Interviewer: How does a binder cover a strip of greasy and aromatic side chains that has charges along its edges? That is the problem at this site on a carbohydrate kinase PfkB domain-containing protein from Clostridia.

The target sequence is: MRLSNIRDSDLKDYDIICVGDLCADLIIPYGETKRILEIMQKNPACGDKEEVLFRSGGSIGNTAKILGKLEQRPLLIADLTNDQIGDFLKKEMENHGVNMDYSYISDRGSYICIAVLDAENERTMFVWVPPWARLDRFTGDSFPEELFLKPAIVFSSGMVLHDDIESGKAVIEFFKRMKENQSILVFDLNIRAESYGFAEERRALFMEMLEHVDIVLGSGVEEFGQITGKGDLHEAVRALAGKNRCIIARNGKEPVLVQEGFEISSVETETVKPVTTVGAGDTFNAAFLMALRQGYELRQCVSFANKIAAYMISSTEHLAIPDNAQGLLENIGLEKNERR

The starting minibinder, a helical design of 93 residues, is: MVDELVKELKEIIREIMKEGNLTEEQKEMLEKLLELLEEEGDEEEKLVILVLVGQFLIPFAKESGNDDIGEPLSKFLDSVFQHFAEYFEEKRK

A model of the two together, with the target as the first chain:
């Protein structure tokens, strides 16, 4: 199927299916850290308590939650454990309008991402992984037969390819099978080479996934360069070109590169004063998927995603979205400027 | 339940202190942590202390190579995070 045909179909009837990581985040603010250190030194705490936060996280988990907040009613397929952490995460996602009916995947443990904030609100991150946690989070049984009965917008990220090799292959097989029913396959590279490395067996798995993907999302030369071996972002994006493939390459404050087949253009970002960058990529991806489902052109999808991500990074609220996101999207569709 | 976790962490610290390779500075720090765990505090304060101290002990458990220390510490940390989930679920109500 040509990509232009995808954009002409009635995508608004497609479910959005997110497949990937959902974990718990524990945020310990500096005030609590300072207070604990004073207790450890037997010096009574003198300051006010600051709020400790315990909430859902993970790249795909955040994207699904933002889609839920945008009232898109996404379906999430994630690894949940049968324990108090799994129960907490499931309830939190459902409270944000995420369909969790397919997310029960047996596991004996949950990842905990611990952020300890310093006095400048800079984060020190720890990841606790229980020794009994399994990396083979997905199997063929993770994807019930009823999912294949109708097309969907299917979204995942490189996080699922850092699991056990067979788990990653199960997700790739899900993508391959969904492609047979005219589903739209969207994949964020999310390589994180600094955290996971990027050995040849992992690169091969990524390349296999990309053979089936219609839209590739990612950030900077640090991701696109890793997959392609190119040291320049434009060269890396061109190296992934295909007549039925689109590439959306974020680059911080620089314009977002949009490659449709073999043609490259760019979309300007919004200039804002950032409060946080945490979740910016996830917010971008959620807004992009929302616009994609409503049939907007890719450049319009990127323009909308830029506005929603800019709103989030300039807000103090966690994963904030504007009250009238739908109206903002419709205004983008009505623009008459020569920006094409 | 938090009191049981405190007892577990104290036992782990005591097992670490039986290792023959600790410096005097390390022994003194571990004794201070035992004293810290005797102090009163609300549930949230105790849970944060348990996470931070538990994380601090991971290098000691790894250096010992003793599964009788490492496995209980891992189970302890899991229990603490289960309690965080329960605590914040109740707080949400």
């Amino acid at each position: 199927m040509r990509l232009s045909n995808i954009r002409d179909s009635d995508l608004k009837d497609y479910d959005i299916i997110c497949v990937g990581d959902l974990c718990a985040d524990l945020i310990i603010p500096y005030g609590e850290t300072k207070r604990i250190l004073e207790i450890m030194q037997k010096n009574p705490a003198c300051g006010d308590k600051e709020e400790v936060l315990f909430r859902s996280g993970g790249s795909i988990g955040n994207t699904a939650k933002i889609l839920g907040k945008l009232e898109q009613r996404p379906l999430l397929i994630a690894d949940l454990t049968n324990d108090q952490i799994g129960d907490f995460l499931k309830k939190e996602m459902e409270n944000h309008g995420v369909n969790m009916d397919y997310s029960y995947i047996s596991d004996r443990g949950s990842y905990i991402c611990i952020a300890v904030l310093d006095a400048e609100n800079e984060r020190t991150m720890f990841v606790w992984v229980p020794p009994w946690a399994r990396l083979d989070r997905f199997t063929g049984d993770s994807f019930p037969e009823e999912l294949f009965l109708k097309p969907a917008i299917v979204f995942s990220s490189g996080m699922v390819l850092h699991d056990d090799i067979e788990s990653g292959k199960a997700v790739i097989e899900f993508f391959k099978r969904m492609k047979e029913n005219q589903s739209i396959l969207v994949f964020d590279l999310n390589i994180r080479a600094e955290s996971y490395g990027f050995a040849e067996e992992r690169r091969a798995l990524f390349m296999e996934m990309l053979e089936h993907v219609d839209i590739v999302l990612g950030s900077g030369v640090e991701e696109f360069g890793q997959i392609t071996g190119k040291g320049d972002l434009h060269e890396a994006v061109r190296a992934l070109a295909g007549k039925n493939r689109c590439i959306i390459a974020r680059n911080g404050k620089e314009p977002v590169l949009v490659q449709e087949g073999f043609e490259i253009s760019s979309v300007e970002t919004e200039t804002v004063k950032p409060v946080t960058t945490v979740g910016a990529g996830d917010t971008f991806n959620a807004a992009f998927l929302m616009a994609l489902r409503q049939g907007y052109e890719l450049r319009q999808c990127v323009s909308f995603a830029n506005k929603i991500a800019a709103y989030m990074i300039s807000s103090t609220e966690h994963l904030a979205i504007p009250d009238n996101a739908q109206g903002l999207l419709e205004n983008i569709g009505l623009e008459k400027n020569e920006r094409r | 339940m938090v009191d049981e976790l405190v007892k577990e962490l104290k036992e782990i610290i005591r097992e670490i202190m039986k290792e023959g390779n600790l410096t005097e500075e390390q022994k003194e720090m571990l004794e201070k942590l035992l004293e810290l765990l005797e102090e009163e505090g609300d549930e949230e304060e105790k849970l944060v202390i348990l996470v931070l101290v538990g994380q601090f002990l991971i290098p000691f458990a790894k250096e010992s190579g003793n599964d009788d220390i490492g496995e209980p510490l891992s189970k302890f940390l899991d229990s603490v995070f289960q309690h965080f989930a329960e605590y914040f679920e109740e707080k949400r109500k």

Designer: It has to match shape and charge together. All structures and outcomes here are computed, not measured, and may be mistaken. Each mutant is compared with the baseline, the best design so far, and every swap is in the binder.

Interviewer: What happens with Glu44→Leu and Ser74→Gly?

Designer: The calculation favors the pair, which becomes the baseline. Glu44, on the binder's third helix, sits near the target's Glu32; leucine removes that like charge while still touching the target's Val52. On the fourth helix, glycine loosens serine's contact with the target's Pro131. Reduced repulsion is a plausible explanation, though neither swap is isolated.

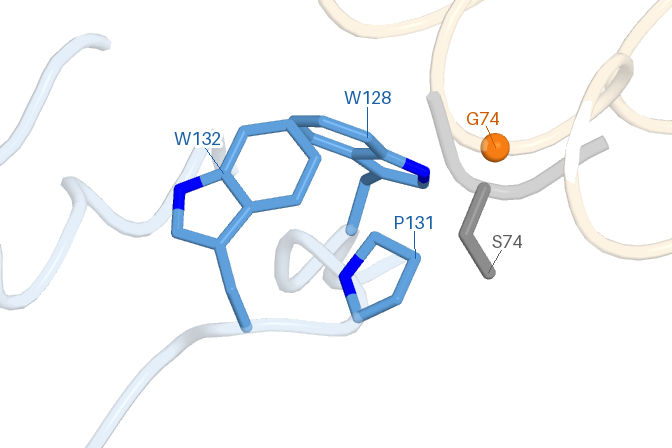
Ser74→Gly near the target's Trp128, Pro131 and Trp132, with the old side chain gray, the new one orange and target residues blue. Only one of the repeated predictions is pictured each time, with dashes for its possible hydrogen bonds; the text follows the consensus of the predictions, so the two can differ.

Interviewer: And Glu45→Met, Ala85→Arg and Glu89→Gln?

Designer: They are strongly disfavored, with no reliable binding arrangement predicted. In the baseline, Ala85 nestles against the target's Phe54, Gln84 and Ile85, where arginine may not fit. Glutamine also removes the charge that pairs Glu89 with the target's Lys91, while Glu45 only grazes the target.

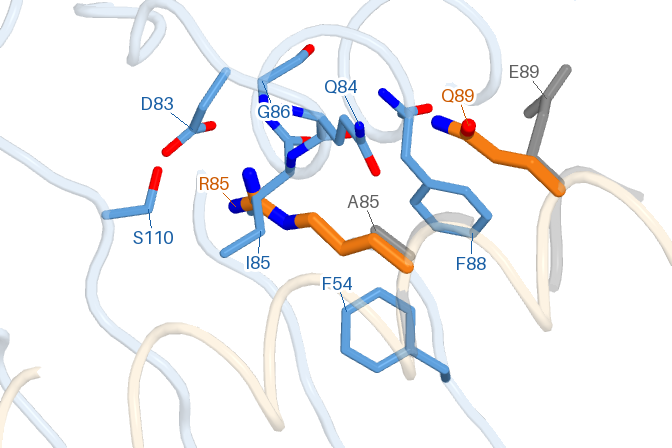
Ala85→Arg and Glu89→Gln, overlaid on the baseline pose, near the target's Phe54, Gln84, Ile85 and Phe88.

Interviewer: What about Met29→Tyr, Gln55→Met and Gln82→Arg?

Designer: This mutant is disfavored. Arg82 forms a salt bridge with the target's Asp83 but gives up glutamine's hydrogen bonds, including one to the backbone of the target's Gln84. Met55 trades the target's Trp128 for Phe126, and Tyr29 finds no lasting contact. Any of these could contribute.

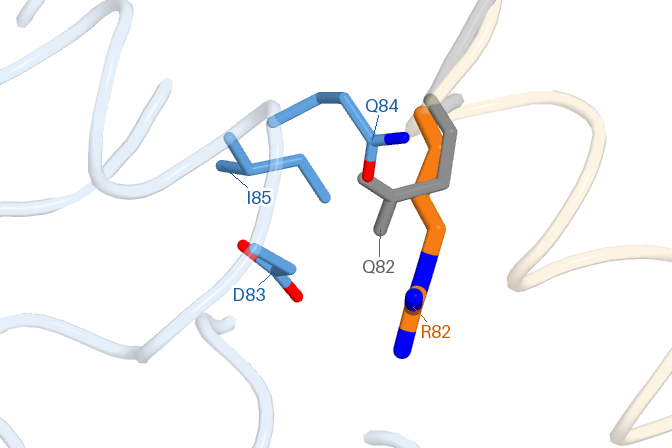
Gln82→Arg beside the target's Asp83, Gln84 and Ile85.

Interviewer: Suppose we take Glu89→Leu with Arg92→Lys?

Designer: The calculation disfavors that. Leu89 touches the target's Phe88 but cannot form a salt bridge with its Lys91. Lys92 still pairs with the target's Glu92, yet loses arginine's backbone hydrogen bond. The binder's tail may depend on those polar links.

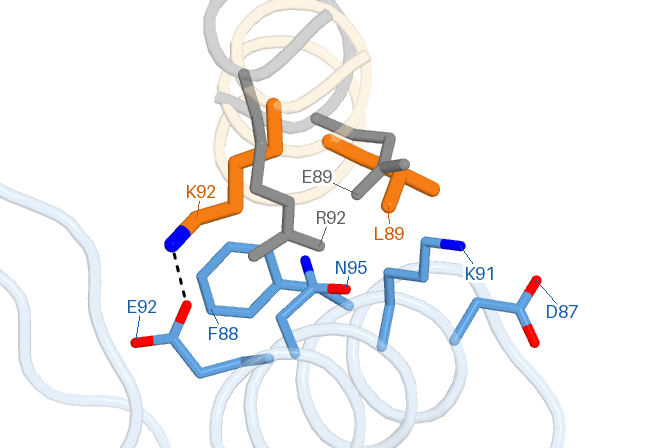
Glu89→Leu and Arg92→Lys facing the target's Phe88, Lys91 and Glu92.

Interviewer: How do Val51→Leu and Ala85→His fare?

Designer: They are heavily disfavored, and the model cannot place the binder with confidence. Both enlarge side chains already resting on the target, Val51 on its Leu26 and Ala85 on its Phe54 and Ile85. Crowding is a likely cause.

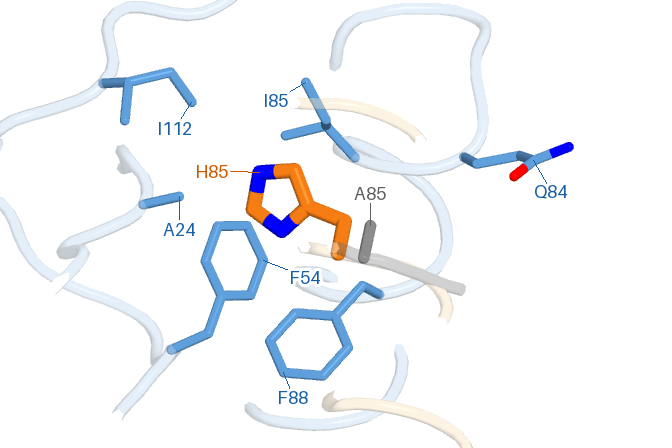
Ala85→His, overlaid on the baseline pose, among the target's Phe54, Gln84, Ile85 and Phe88.

Interviewer: What of Lys32→Arg and Gly74→His?

Designer: The calculation is indifferent, so the baseline stays. Arg32, on the second helix, touches the target's Ile39 as lysine does. His74 hydrogen-bonds to the target's Trp128 and lies against its Pro131 and Trp132. These added contacts bring no clear gain here.

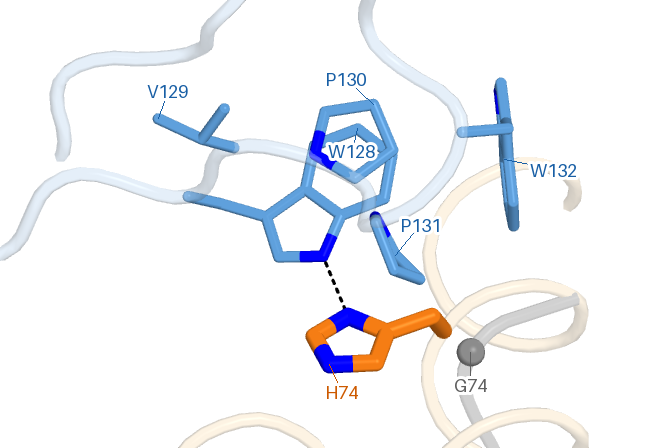
Gly74→His at the target's Trp128, Pro131 and Trp132.

Interviewer: Take Leu52→Phe, Glu86→Val and Phe88→Tyr.

Designer: The trio is favored, and all three carry forward. The binder's Tyr88 keeps ring contact with the target's Phe54 and adds a hydrogen bond to the backbone of its Val52. Phe52 lies on the target's Ile28 and Ile36, while Val86 touches the target's Gln84 without glutamate's hydrogen bond. Elsewhere, the binder's Glu35 gains a salt bridge to the target's Lys42. The credit cannot be divided.

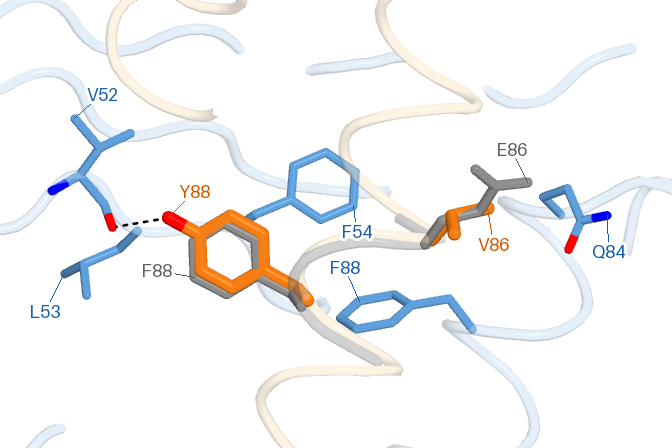
Phe88→Tyr and Glu86→Val with the target's Val52, Phe54 and Gln84.

Interviewer: And Lys32→Arg, Glu71→Tyr and Gly74→His?

Designer: They come out level with the baseline. Arg32 hydrogen-bonds to the backbone of the target's Met40, Tyr71 reaches its Trp132, and His74 again bonds to its Trp128. The binder's Leu36 slips off the target's Ile36, but the contacts don't clearly explain the tie.

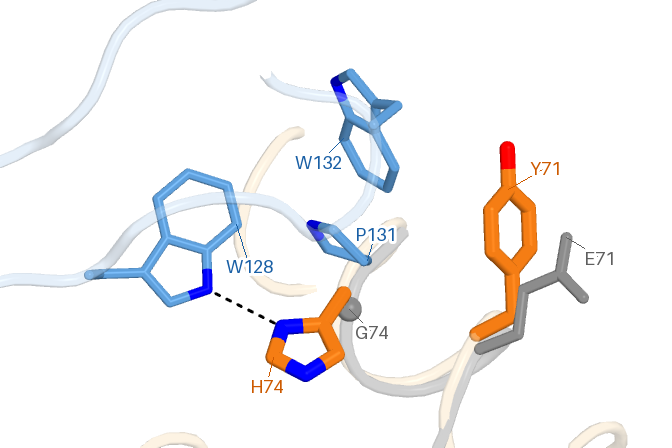
Gly74→His and Glu71→Tyr around the target's Trp128, Pro131 and Trp132.

Interviewer: What do Phe84→Met and Lys91→Glu do?

Designer: They are neither favored nor disfavored. Methionine covers the target's Leu26 and Phe54 as the ring does. Reversing the binder's charge at 91 breaks a salt bridge to the target's Glu51, with no evident net cost.

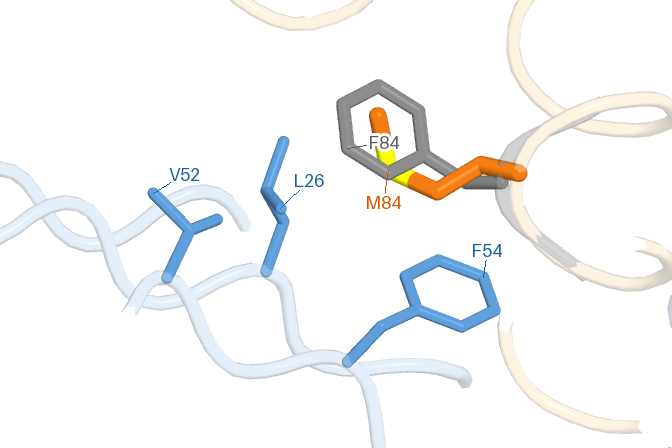
Phe84→Met against the target's Leu26, Val52 and Phe54.

Interviewer: How about Glu43→Pro with Ala85→Ile?

Designer: The calculation strongly disfavors them. Position 43 has no stable target contact either way, though proline could disturb the third helix. The branched isoleucine loses alanine's contact with the target's Ile85. Every mutant so far that enlarges Ala85 fares badly, suggesting tight space, although each carries other swaps.

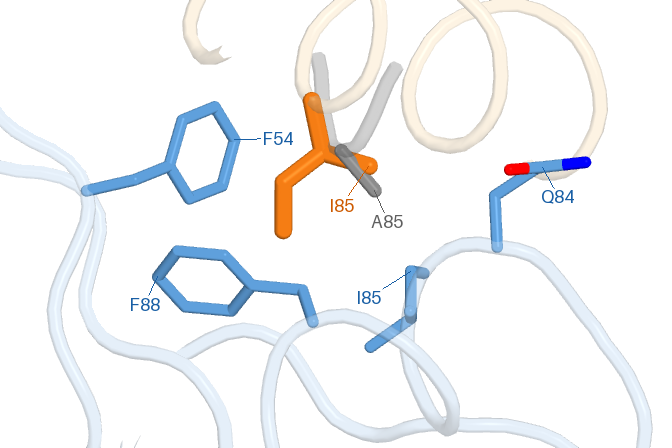
Ala85→Ile among the target's Phe54, Gln84, Ile85 and Phe88.

Interviewer: And Lys32→Arg paired with Phe84→Met?

Designer: The result is essentially unchanged. Arg32 merely brushes the target's Met40 and Lys42, and Met84 again preserves the contacts with its Leu26 and Phe54. Position 84 seems to need nonpolar bulk, aromatic or not.

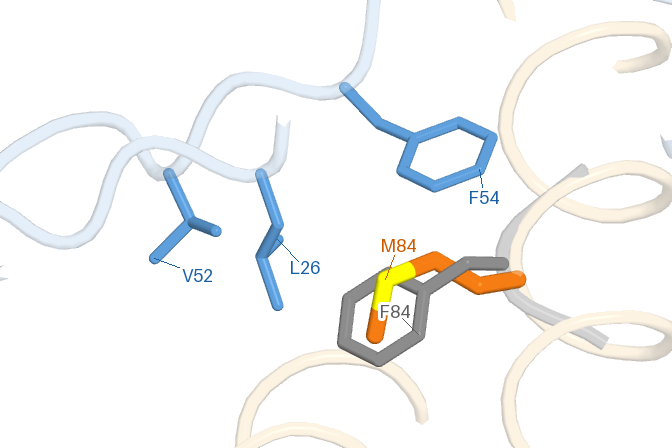
Phe84→Met beside the target's Leu26 and Phe54.

Interviewer: What comes of Glu39→Arg, Leu44→Ile and Phe52→Tyr?

Designer: The calculation shows no preference, and the baseline stands. Arg39 and Ile44 keep their predecessors' contacts with the target's Ile39 and Val52. Tyr52 adds a hydrogen bond to the target's Thr33, perhaps only repaying the cost of taking its hydroxyl out of water.

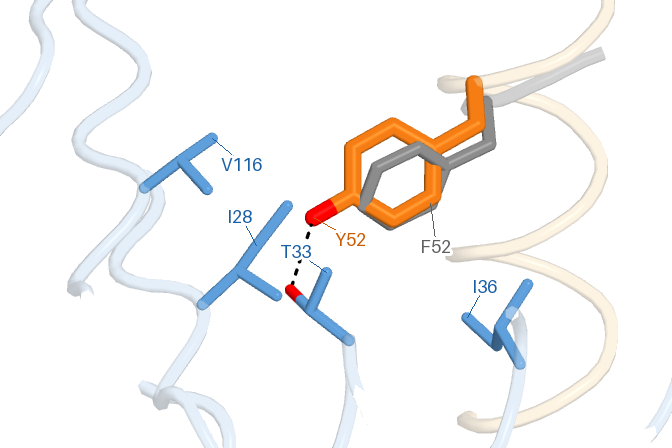
Phe52→Tyr near the target's Ile28, Thr33 and Ile36.

Interviewer: Consider Phe81→Met and Glu89→Asn.

Designer: That combination is disfavored. Phe81 spans the target's Ile112, Ile114 and Trp128, whereas methionine misses Ile114. Asn89 forfeits the salt bridge to the target's Lys91. Each mutant lacking Glu89 has fallen behind, hinting that its charge matters, though it never changes alone.

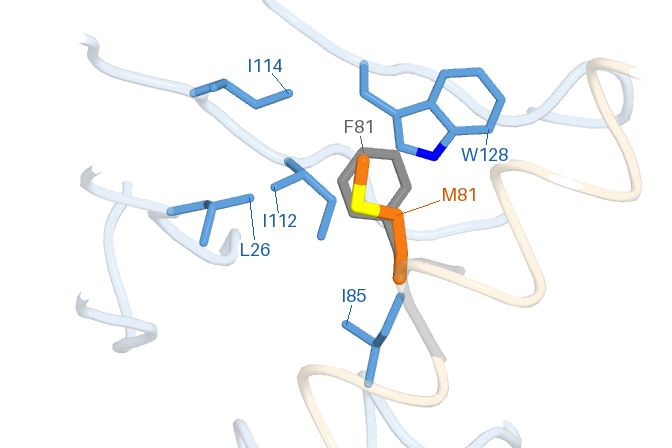
Phe81→Met by the target's Ile112, Ile114 and Trp128.

Interviewer: What about Gln55→Met with Gly74→His?

Designer: Together they are favored and form the new baseline. Met55 settles onto the target's Ile114 and Trp128, which glutamine only skims. His74 hydrogen-bonds to that tryptophan and covers the target's Pro130, Pro131 and Trp132. Both swaps appear earlier in mutants that make no gain, so enclosing Trp128 jointly, or simply having different companions, may matter.

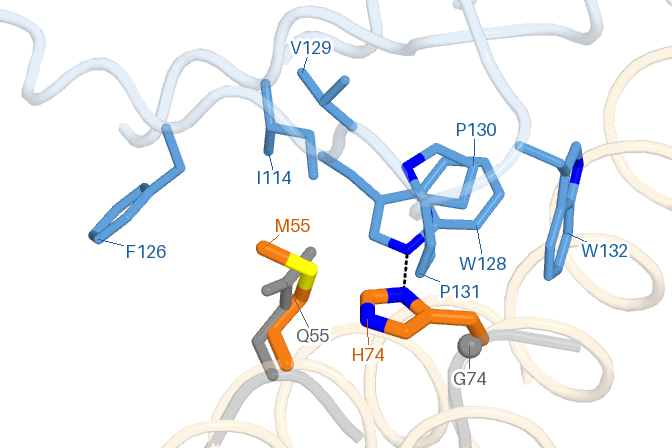
Gln55→Met and Gly74→His around the target's Ile114, Trp128, Pro131 and Trp132.

Interviewer: And Leu33→Phe with Gln82→Asn?

Designer: It is a draw. Phe33 meets the target's Met40 more fully than leucine. Asn82 retains the hydrogen bonds to the target's Asp83 and the backbone of its Gln84 and Ile85, so a shorter amide appears sufficient.

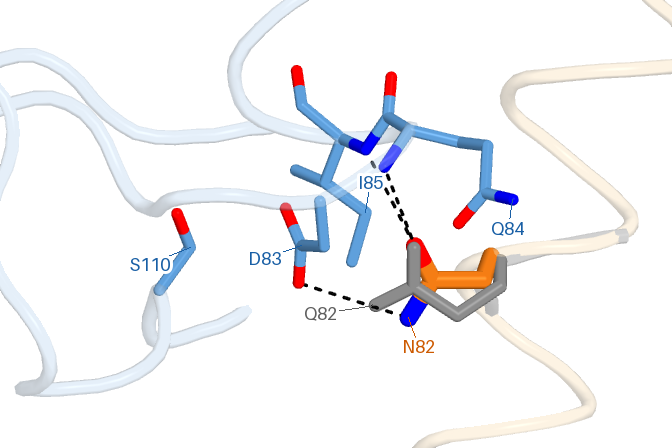
Gln82→Asn at the target's Asp83, Gln84 and Ile85.

Interviewer: What happens with Glu35→Lys and Leu77→Ala?

Designer: They are sharply disfavored by the calculation. Lys35 loses glutamate's salt bridge to the target's Lys42. Ala77 still touches the target's Trp128, but with far less nonpolar surface. Either loss could be responsible.

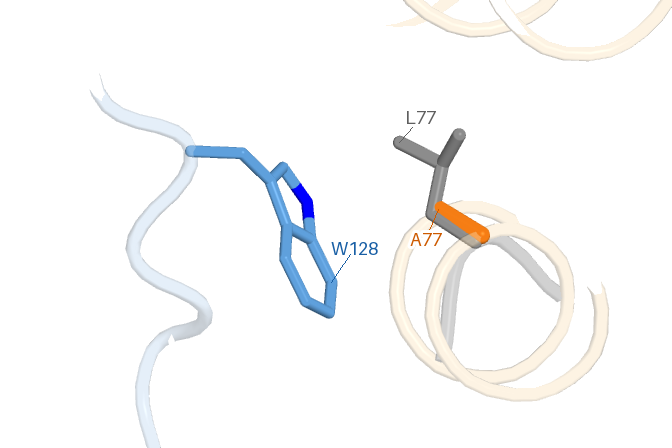
Leu77→Ala next to the target's Trp128.

Interviewer: Which design comes out best overall?

Designer: The baseline carrying Glu44→Leu, Leu52→Phe, Gln55→Met, Ser74→His (by way of glycine), Glu86→Val and Phe88→Tyr. The calculation strongly favors it over the start and is confident about its interface.

Its sequence is: MVDELVKELKEIIREIMKEGNLTEEQKEMLEKLLELLEEEGDELEKLVILVFVGMFLIPFAKESGNDDIGEPLHKFLDSVFQHFAVYYEEKRK

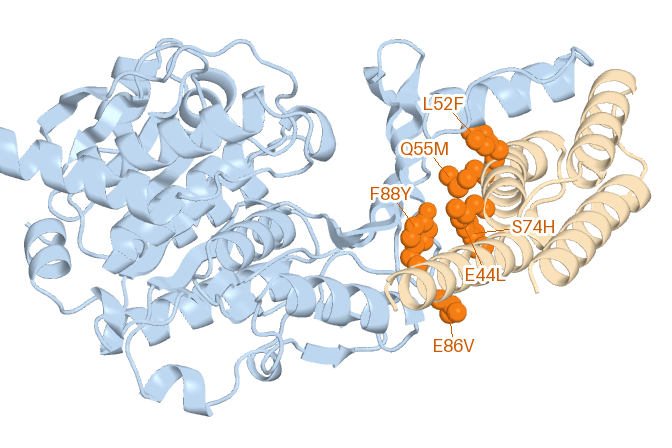
The whole final complex, with the target pale blue, the binder pale orange and side chains that differ from the start as orange spheres.

Interviewer: So what does this target want from a binder?

Designer: The predictions favor a nonpolar core on the third and fourth helices. Met55, Leu77 and Phe81 gather around the target's Trp128, with His74 adding a hydrogen bond. Position 52 suits a ring over the target's Ile28 and Ile36, position 84 takes phenylalanine or methionine, and Tyr88 combines packing with a backbone hydrogen bond.

At the edges, the favored designs have an amide at binder position 82, an uncharged residue at 44, and Glu35, Glu89 and Arg92 opposite the target's Lys42, Lys91 and Glu92. Since the swaps come in groups, these preferences are inferences. The predictions argue against shrinking Leu77, replacing Phe81 with methionine, discarding those three charge pairs and, most consistently, putting anything larger than alanine at binder position 85.